# Designing a minibinder for a carrier domain protein

The target is a carrier domain-containing protein from Agathobacter rectalis.

Target sequence: MSREDVLKKVINIYSDIVEENTGERPIVEENTVISREDGFDSLGIVDFFVAVEEECGVDLEDSIVQIREASVIENLVDIIYGRILG

Starting binder: MEEEEARALFELLARIGEILDQLPDDEIERRYGSREELKKSAEDELEELAEENPDKITERDLRKIELLRQLLGDKNLKEIVERLYEKIRRRREQ

All structures and outcomes here are computed predictions, and none has been measured in an experiment.

## The charged rim and helix 1

Problem 1. R7, in the binder's helix 1, forms a salt bridge with target E20. What does R7Y do?

Solution. The mutant ranks worse than the starting design, which remains the incumbent, the best design so far. No reliable bound structure emerges. Tyrosine cannot keep the salt bridge, but whether the missing charge or the bulky ring is responsible is unclear.

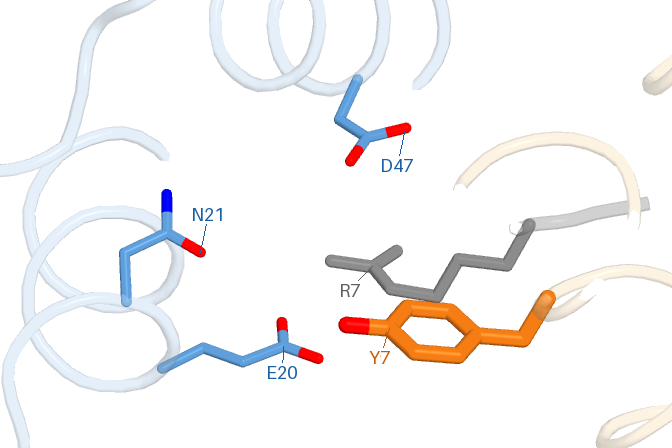
R7Y with target E20, N21 and D47, showing the old side chain in gray, the new one in orange and the target's residues in blue. Dashes in these pictures mark polar contacts in a single prediction; the description keeps to bonds found in a majority of the models.

Problem 2. Binder R7 pairs with target E20. In helix 4, binder R60 lies against target V50 and forms a salt bridge with target E54, while binder R63 pairs with target E53. How does R7E/R60D/R63Q fare?

Solution. It is predicted to bind far more weakly, and its placement on the target is uncertain. Reversing two positive charges and removing another probably trades attraction to these glutamates for repulsion, though the mutations cannot be weighed separately.

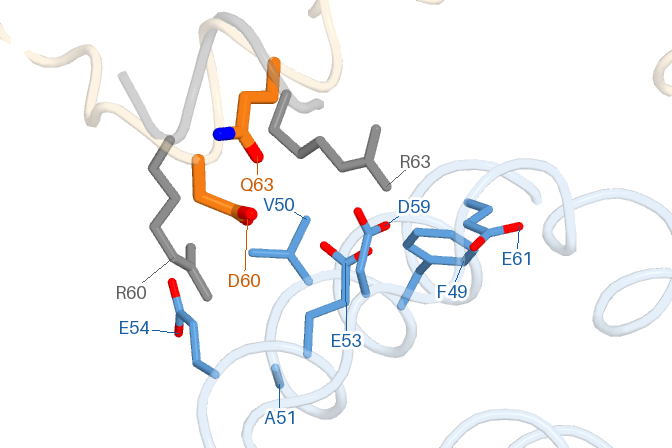
R63Q and R60D laid onto the incumbent's pose, with target F49, V50, E53 and E54.

Problem 3. Binder K64 rests on target V46 and pairs with target D47, and binder Q70 touches target I64. R92, in the binder's helix 5, has no lasting contact. What follows from K64A/Q70A/R92A?

Solution. A much weaker binder is expected, with no dependable pose. Alanine is too short to replace the packing and has no charge to offer target D47, so positions 64 and 70 are likelier causes than 92.

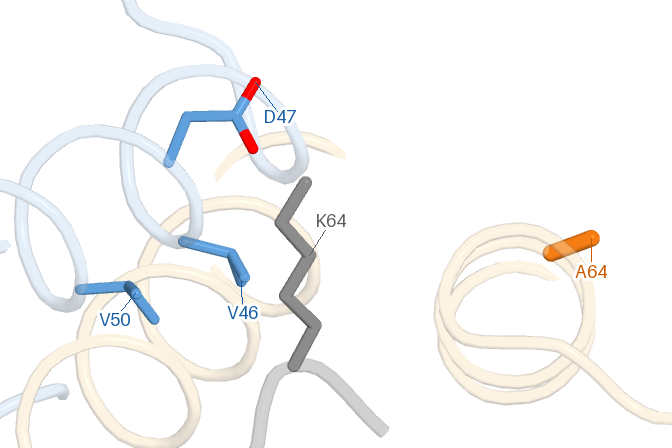
K64A laid onto the incumbent's pose, with target V46, D47 and V50.

Problem 4. Along helix 1, binder E11 lies against target L43, binder A14 grazes the same leucine, and binder E18 has no steady partner. How does E11P/A14V/E18D rank?

Solution. It ranks worse, and the complex is too uncertain to read contacts from. Proline lacks the backbone NH that a helix uses for hydrogen bonding, so a distorted helix 1 is plausible. Crowding by the branched valine could also contribute.

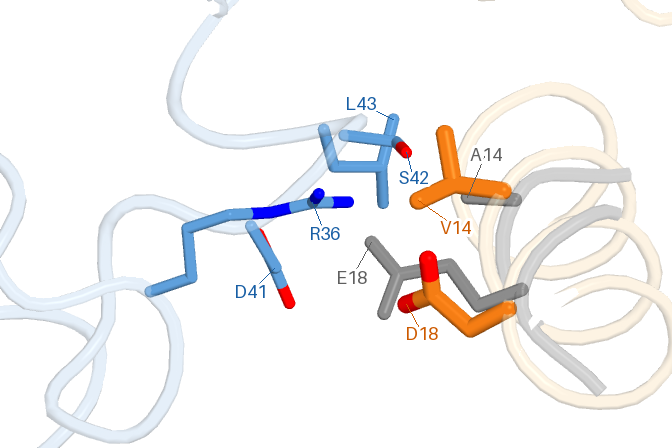
E18D and A14V laid onto the incumbent's pose, with target R36, D41, S42 and L43.

Problem 5. R7A/E18K replaces the arginine paired with target E20 and a glutamate without a steady contact. What is the net effect?

Solution. Predicted binding is about the same, and the incumbent stays. Binder A7 has no regular partner, binder E11 leaves target L43, and binder K18 forms a salt bridge with target D41. The new charge pair may offset the lost one, or neither may matter much.

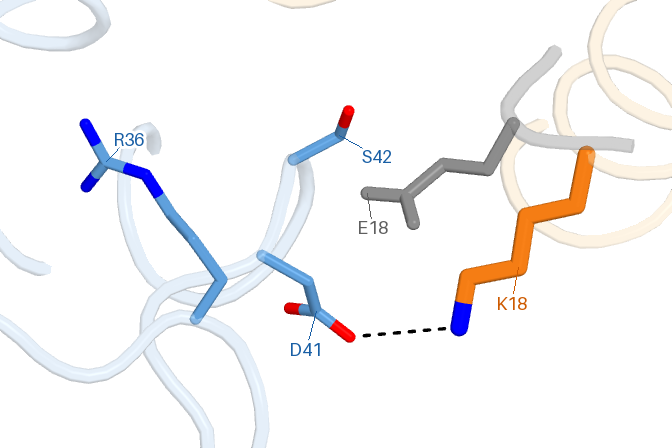
E18K with target R36, D41 and S42.

## Helix 4 and the end of helix 1

Problem 6. Binder Q22 has no lasting contact, and binder R63 pairs with target E53. Binder L71 sits among target S42, I64 and R68, with a backbone hydrogen bond to that arginine. What does Q22Y/R63K/L71V do?

Solution. This mutant is predicted to bind more tightly and becomes the incumbent. Binder Y22 now lies against target R36, while binder K63 and V71 keep their predecessors' contacts. Elsewhere, binder L68 reaches target S42, binder E18 approaches the like-charged target D41, and binder E11 leaves target L43. An aromatic ring suits arginine's flat, charged end, making Y22 a plausible contributor, although its effect is not isolated.

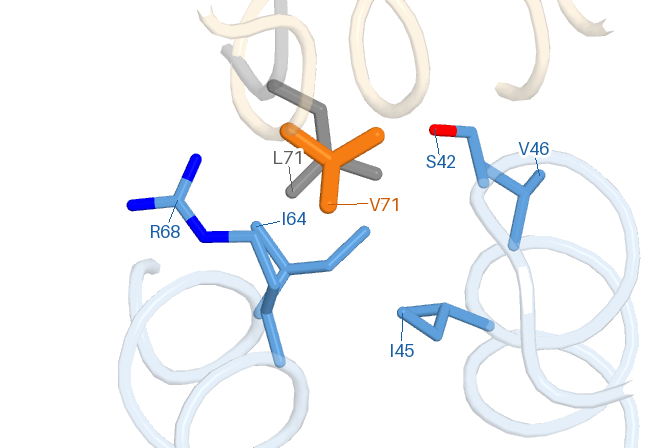
L71V with target S42, I45, V46, I64 and R68.

Problem 7. In the new incumbent, loop residue L23 has no steady target contact. Binder K63 pairs with target E53, and binder V71 nestles among target S42, I64 and R68. How does L23A/K63F/V71I compare?

Solution. The combination is computed to be unfavorable. Binder F63 leans on target F49, and binder I71 adds target I45 to the valine's contacts. However, the salt bridge to target E53 disappears, as does that between binder R7 and target E20. The added nonpolar contact apparently fails to repay these losses, and L23A might also loosen the binder's own fold.

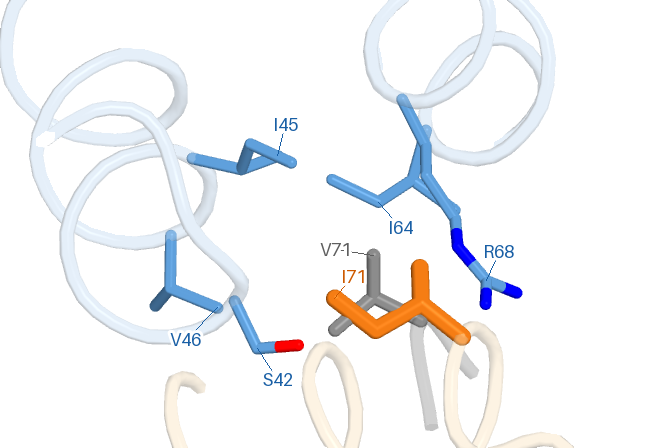
V71I with target S42, I45, V46, I64 and R68.

Problem 8. K63S changes only the binder lysine that pairs with target E53. What is expected?

Solution. The mutant ranks far worse and has no convincing bound arrangement. Here the effect belongs to position 63 alone. Serine probably offers neither the long, charged reach of lysine or arginine toward target E53 nor the packing that phenylalanine finds on target F49.

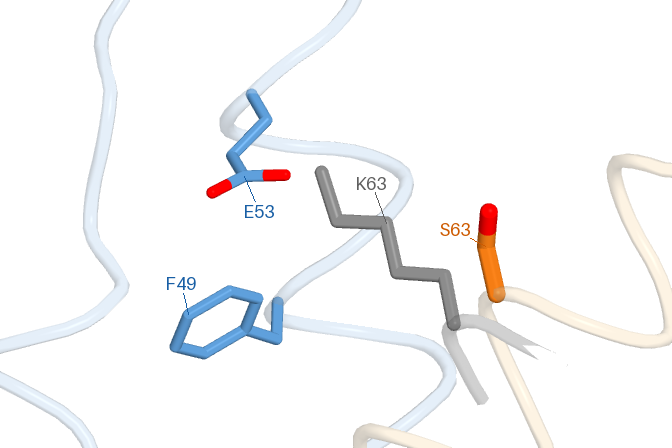
K63S with target F49 and E53.

Problem 9. Binder A14, Y22 and Q70 rest against target L43, R36 and I64, respectively. What happens with A14Q/Y22E/Q70L?

Solution. Binding is predicted to be much weaker, and no trustworthy pose is available to explain it. Glutamate near an arginine and leucine near an isoleucine both look reasonable chemically. Still, the tyrosine ring is gone, and glutamine may not fit where a small alanine meets target L43. Any of the mutations could contribute.

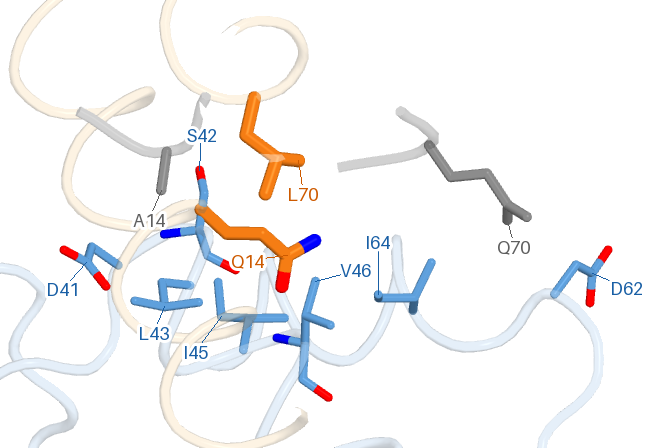
Q70L and A14Q laid onto the incumbent's pose, with target S42, L43, I45, V46 and I64.

Problem 10. In the incumbent, E18 pairs with target R36, lies near target D41 and hydrogen bonds to the side chain and backbone of target S42. Binder Y22 also touches target R36, and binder L67 covers target V46, F49 and I64. How does E18V/Y22H/L67Y fare?

Solution. It is computed to be strongly unfavorable, leaving the binder's position unresolved. Valine cannot make glutamate's polar contacts, and histidine offers a smaller ring than tyrosine. At position 67, extra bulk and a hydroxyl may suit the nonpolar patch poorly. These possible causes cannot be separated.

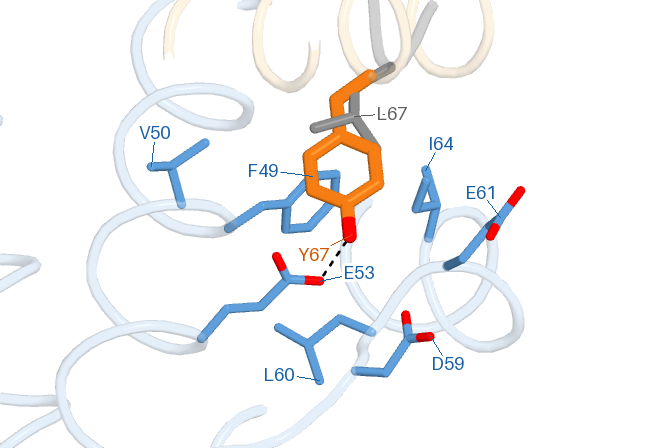
L67Y with target F49, V50, E53, L60 and I64.

Problem 11. Binder E18 engages target R36 and S42, binder Y22 lies on target R36, and binder K63 pairs with target E53. What does E18D/Y22N/K63R do?

Solution. The mutant is predicted to bind worse. Binder R63 forms salt bridges with target E53, D59 and E61, but neither D18 nor N22 of the binder holds target R36. D18 keeps a hydrogen bond to target S42 and remains near target D41. Letting go of target R36 seems to cost more than the added salt bridges return.

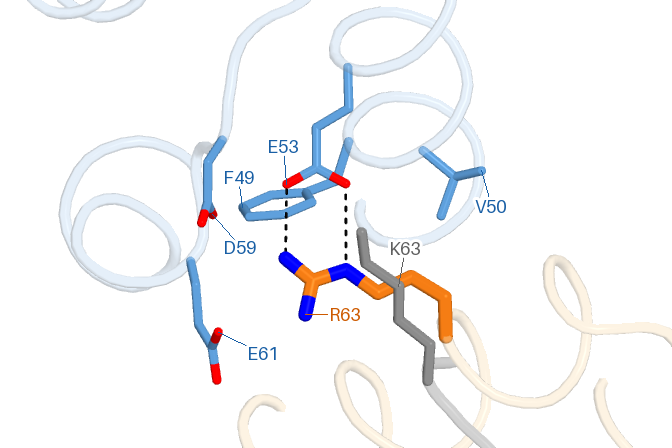
K63R with target F49, V50, E53, D59 and E61.

Problem 12. E18D/L67W shortens the binder acid beside target R36 and S42 and enlarges the leucine on target V46, F49 and I64. Where does it rank?

Solution. It ranks far worse, with no well-defined complex. Tryptophan may be too large for the space that leucine fills, which would agree with the result for the mutant containing L67Y. Neither aromatic is tested alone, so this remains an inference.

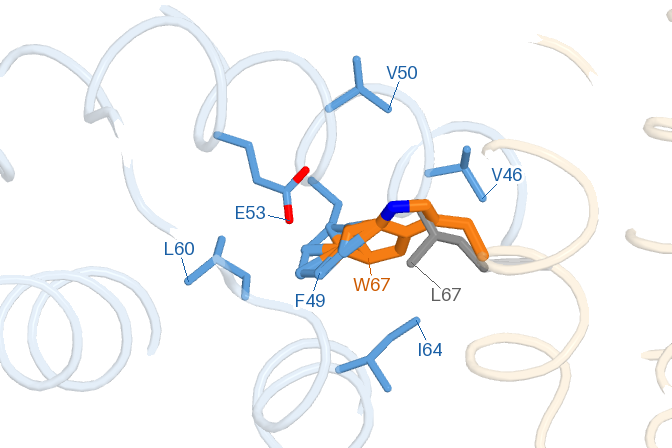
L67W with target V46, F49, V50 and I64.

## Around target S42, L43 and R68

Problem 13. F10, in the binder's helix 1, presses against target L43. What is the effect of F10L?

Solution. The mutant is predicted to bind far more tightly and takes over as incumbent. Binder L10 still touches target L43. Binder R7 now lies against that leucine too, giving up its salt bridge with target E20, and binder E18 is no longer close to target D41. The smaller, more flexible side chain probably lets helix 1 settle better around target L43.

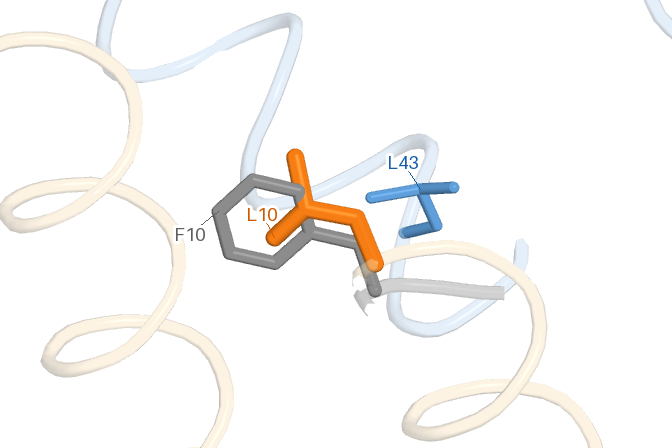
F10L with target L43.

Problem 14. Binder E18 pairs with target R36 and hydrogen bonds to target S42. Binder D26 in helix 2 and P54 in helix 3 have no regular target partners. How does E18D/D26S/P54I compare?

Solution. It ranks better, and all three mutations are carried forward. Binder D18 keeps the glutamate's interactions, though it sits near target D41, and binder S26 and I54 make no steady contact. Binder L10 leaves target L43, and binder Y22 loses a hydrogen bond to target R36.

These contacts do not explain the gain, which might come from within the binder's fold. E18D also appears in earlier mutants that rank worse, a reminder that a group's outcome cannot be assigned to each member.

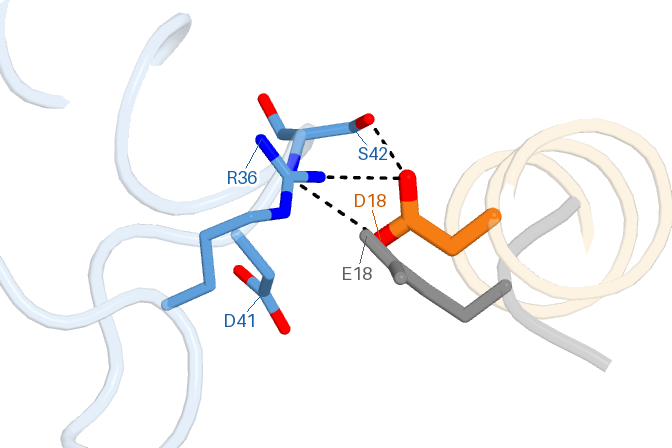
E18D with target R36, D41 and S42.

Problem 15. Neither binder G73, in the loop after helix 4, nor binder K75, in helix 5, consistently touches the target. What follows from G73K/K75P?

Solution. A stronger binder is expected, and it becomes the incumbent. Binder K73 lies along target R68 despite their like charges, while binder P75 has no steady contact. Lysine's hydrocarbon stem may supply useful packing. Replacing glycine and adding proline could also stiffen this turn, so the credit cannot be divided.

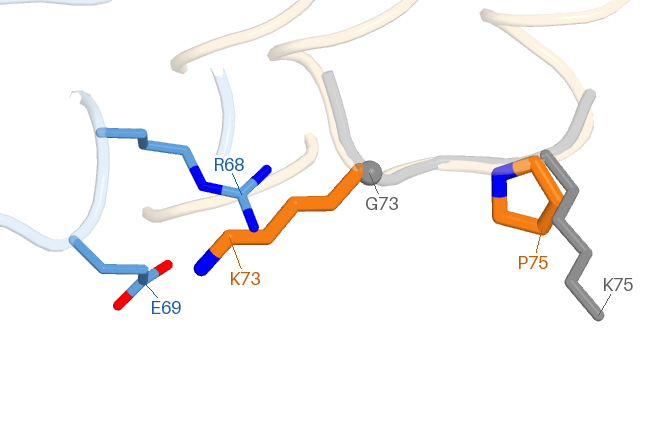
G73K and K75P with target R68 and E69.

Problem 16. L68, in the binder's helix 4, fits against target S42, L43 and V46. What does L68R do?

Solution. The mutant is predicted to bind much worse. The new arginine still touches target S42 and V46 and hydrogen bonds to the S42 backbone, but it no longer meets target L43. Binder D18 loses its own bond to that backbone, binder L67 leaves target I64, and binder K73 stops packing against target R68.

Contacts gained between binder R7 and target E20, and between binder R60 and target E54, do not compensate. A long, charged side chain in this largely nonpolar site probably unsettles the surrounding interface.

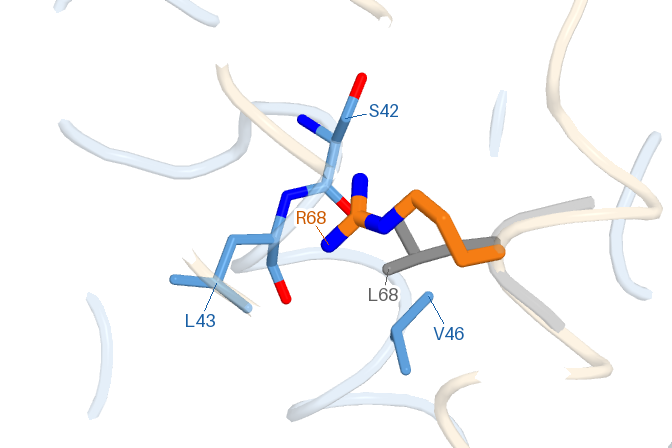
Binder L68R with target S42, L43 and V46.

## The edges of the interface

Problem 17. In the incumbent, R7 lies against target L43 and forms a salt bridge with target D47. Binder L72, in the loop, only brushes target S42 and R68. How does R7Q/L72S fare?

Solution. Weaker binding is predicted. Binder Q7 just grazes target L43, and binder S72 makes only slight contact with target R68. Binder D18 also loses its bond to the backbone of target S42, and binder L68 leaves target L43. Arginine's combination of length and charge may matter in this incumbent, although L72S could share the blame.

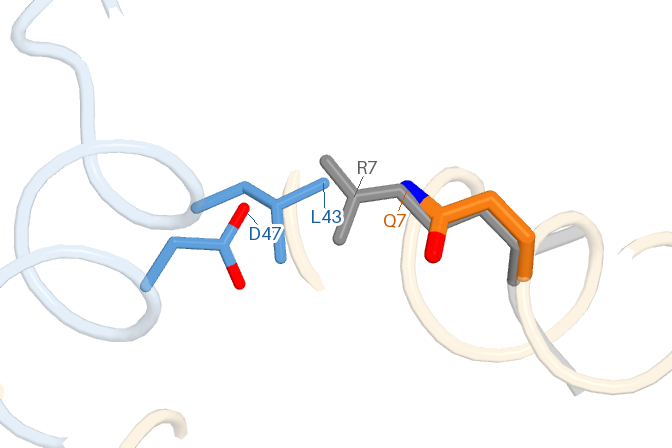
R7Q with target L43 and D47.

Problem 18. Binder R7 engages target L43 and D47, binder Y22 rests on target R36, and binder K73 runs along target R68. What is the result of R7E/Y22N/K73S?

Solution. This mutant ranks worse. Binder E7 sits near the like-charged target E20, binder N22 has no lasting partner, and binder S73 scarcely reaches target R68. Binder V71 gains contact with target S42, but binder D18 loses its bond to that serine's backbone and binder K64 leaves target V50. Reduced packing and charge repulsion probably act together.

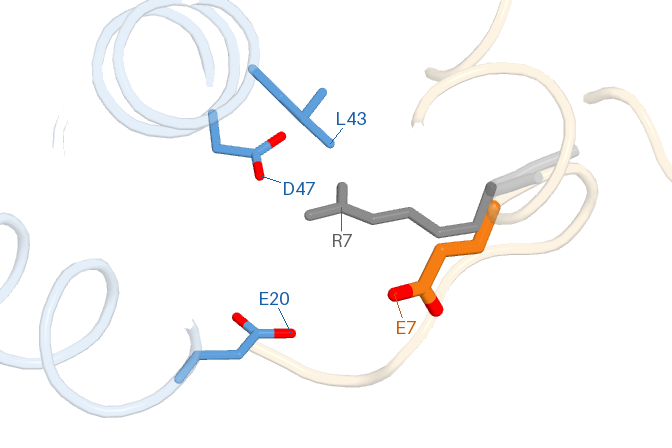
R7E with target E20, L43 and D47.

Problem 19. K56, in the binder's helix 3, has no steady contact with the target. What does K56A do?

Solution. The ranking is essentially unchanged, and the incumbent stays. Alanine finds no target partner either, which suggests that this side chain matters little to the interface.

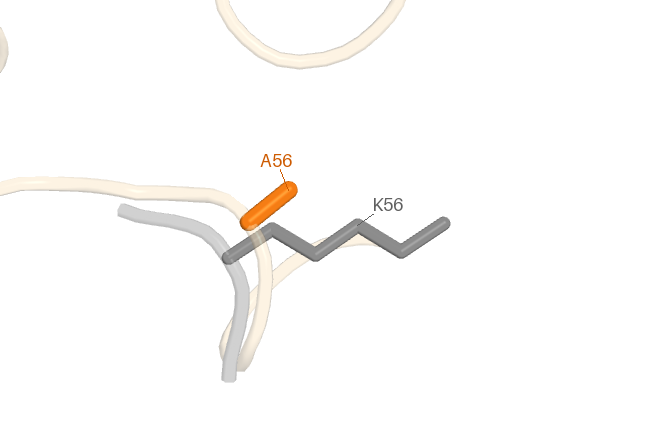
K56A, with no target residue close enough to be drawn.

## The whole interface

The best design is the mutant from Problem 15, which ranks far better than the start and has a confidently predicted interface. It carries F10L/E18D/Q22Y/D26S/P54I/R63K/L71V/G73K/K75P.

Final binder: MEEEEARALLELLARIGDILDYLPDSEIERRYGSREELKKSAEDELEELAEENIDKITERDLKKIELLRQVLKDPNLKEIVERLYEKIRRRREQ

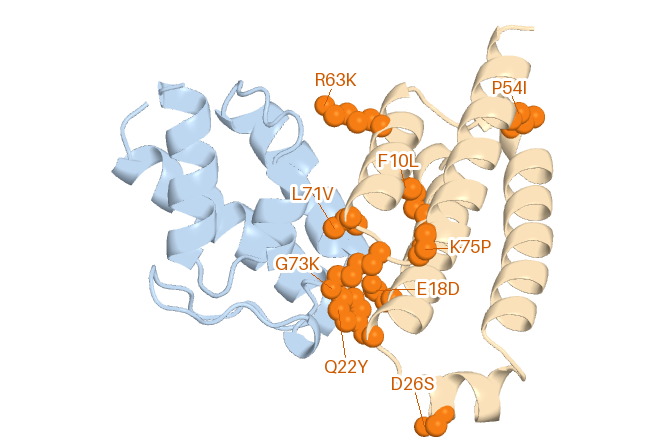
The final complex, with the target in pale blue, the binder in pale orange and the side chains that differ from the start as orange spheres.

The predictions favor a nonpolar center built from medium-sized aliphatic side chains on helix 4. Binder L67 covers target V46, F49 and I64, binder L68 meets target S42, L43 and V46, and binder V71 sits against target I45, I64 and R68. Binder Q70 and K73 extend this surface.

Beside that center, they favor long, positive side chains facing the target's acids: binder R7 and K64 toward target D47, binder R60 toward target E54, and binder K63 toward target E53. The evidence is most direct at position 63.

On helix 1, leucine is strongly preferred to phenylalanine at position 10, even though it is binder R7, E11 and the small A14 that finally surround target L43. The best-ranked designs also have an acid at 18 for target R36 and S42 and a tyrosine at 22 against target R36, though neither position is tested alone.

The predictions argue most clearly against arginine at binder position 68, serine at 63 and tyrosine at 7. Combined mutants suggest, less certainly, avoiding large aromatics at 67, acids facing the target's acidic rim, alanine at 64 and proline within helix 1.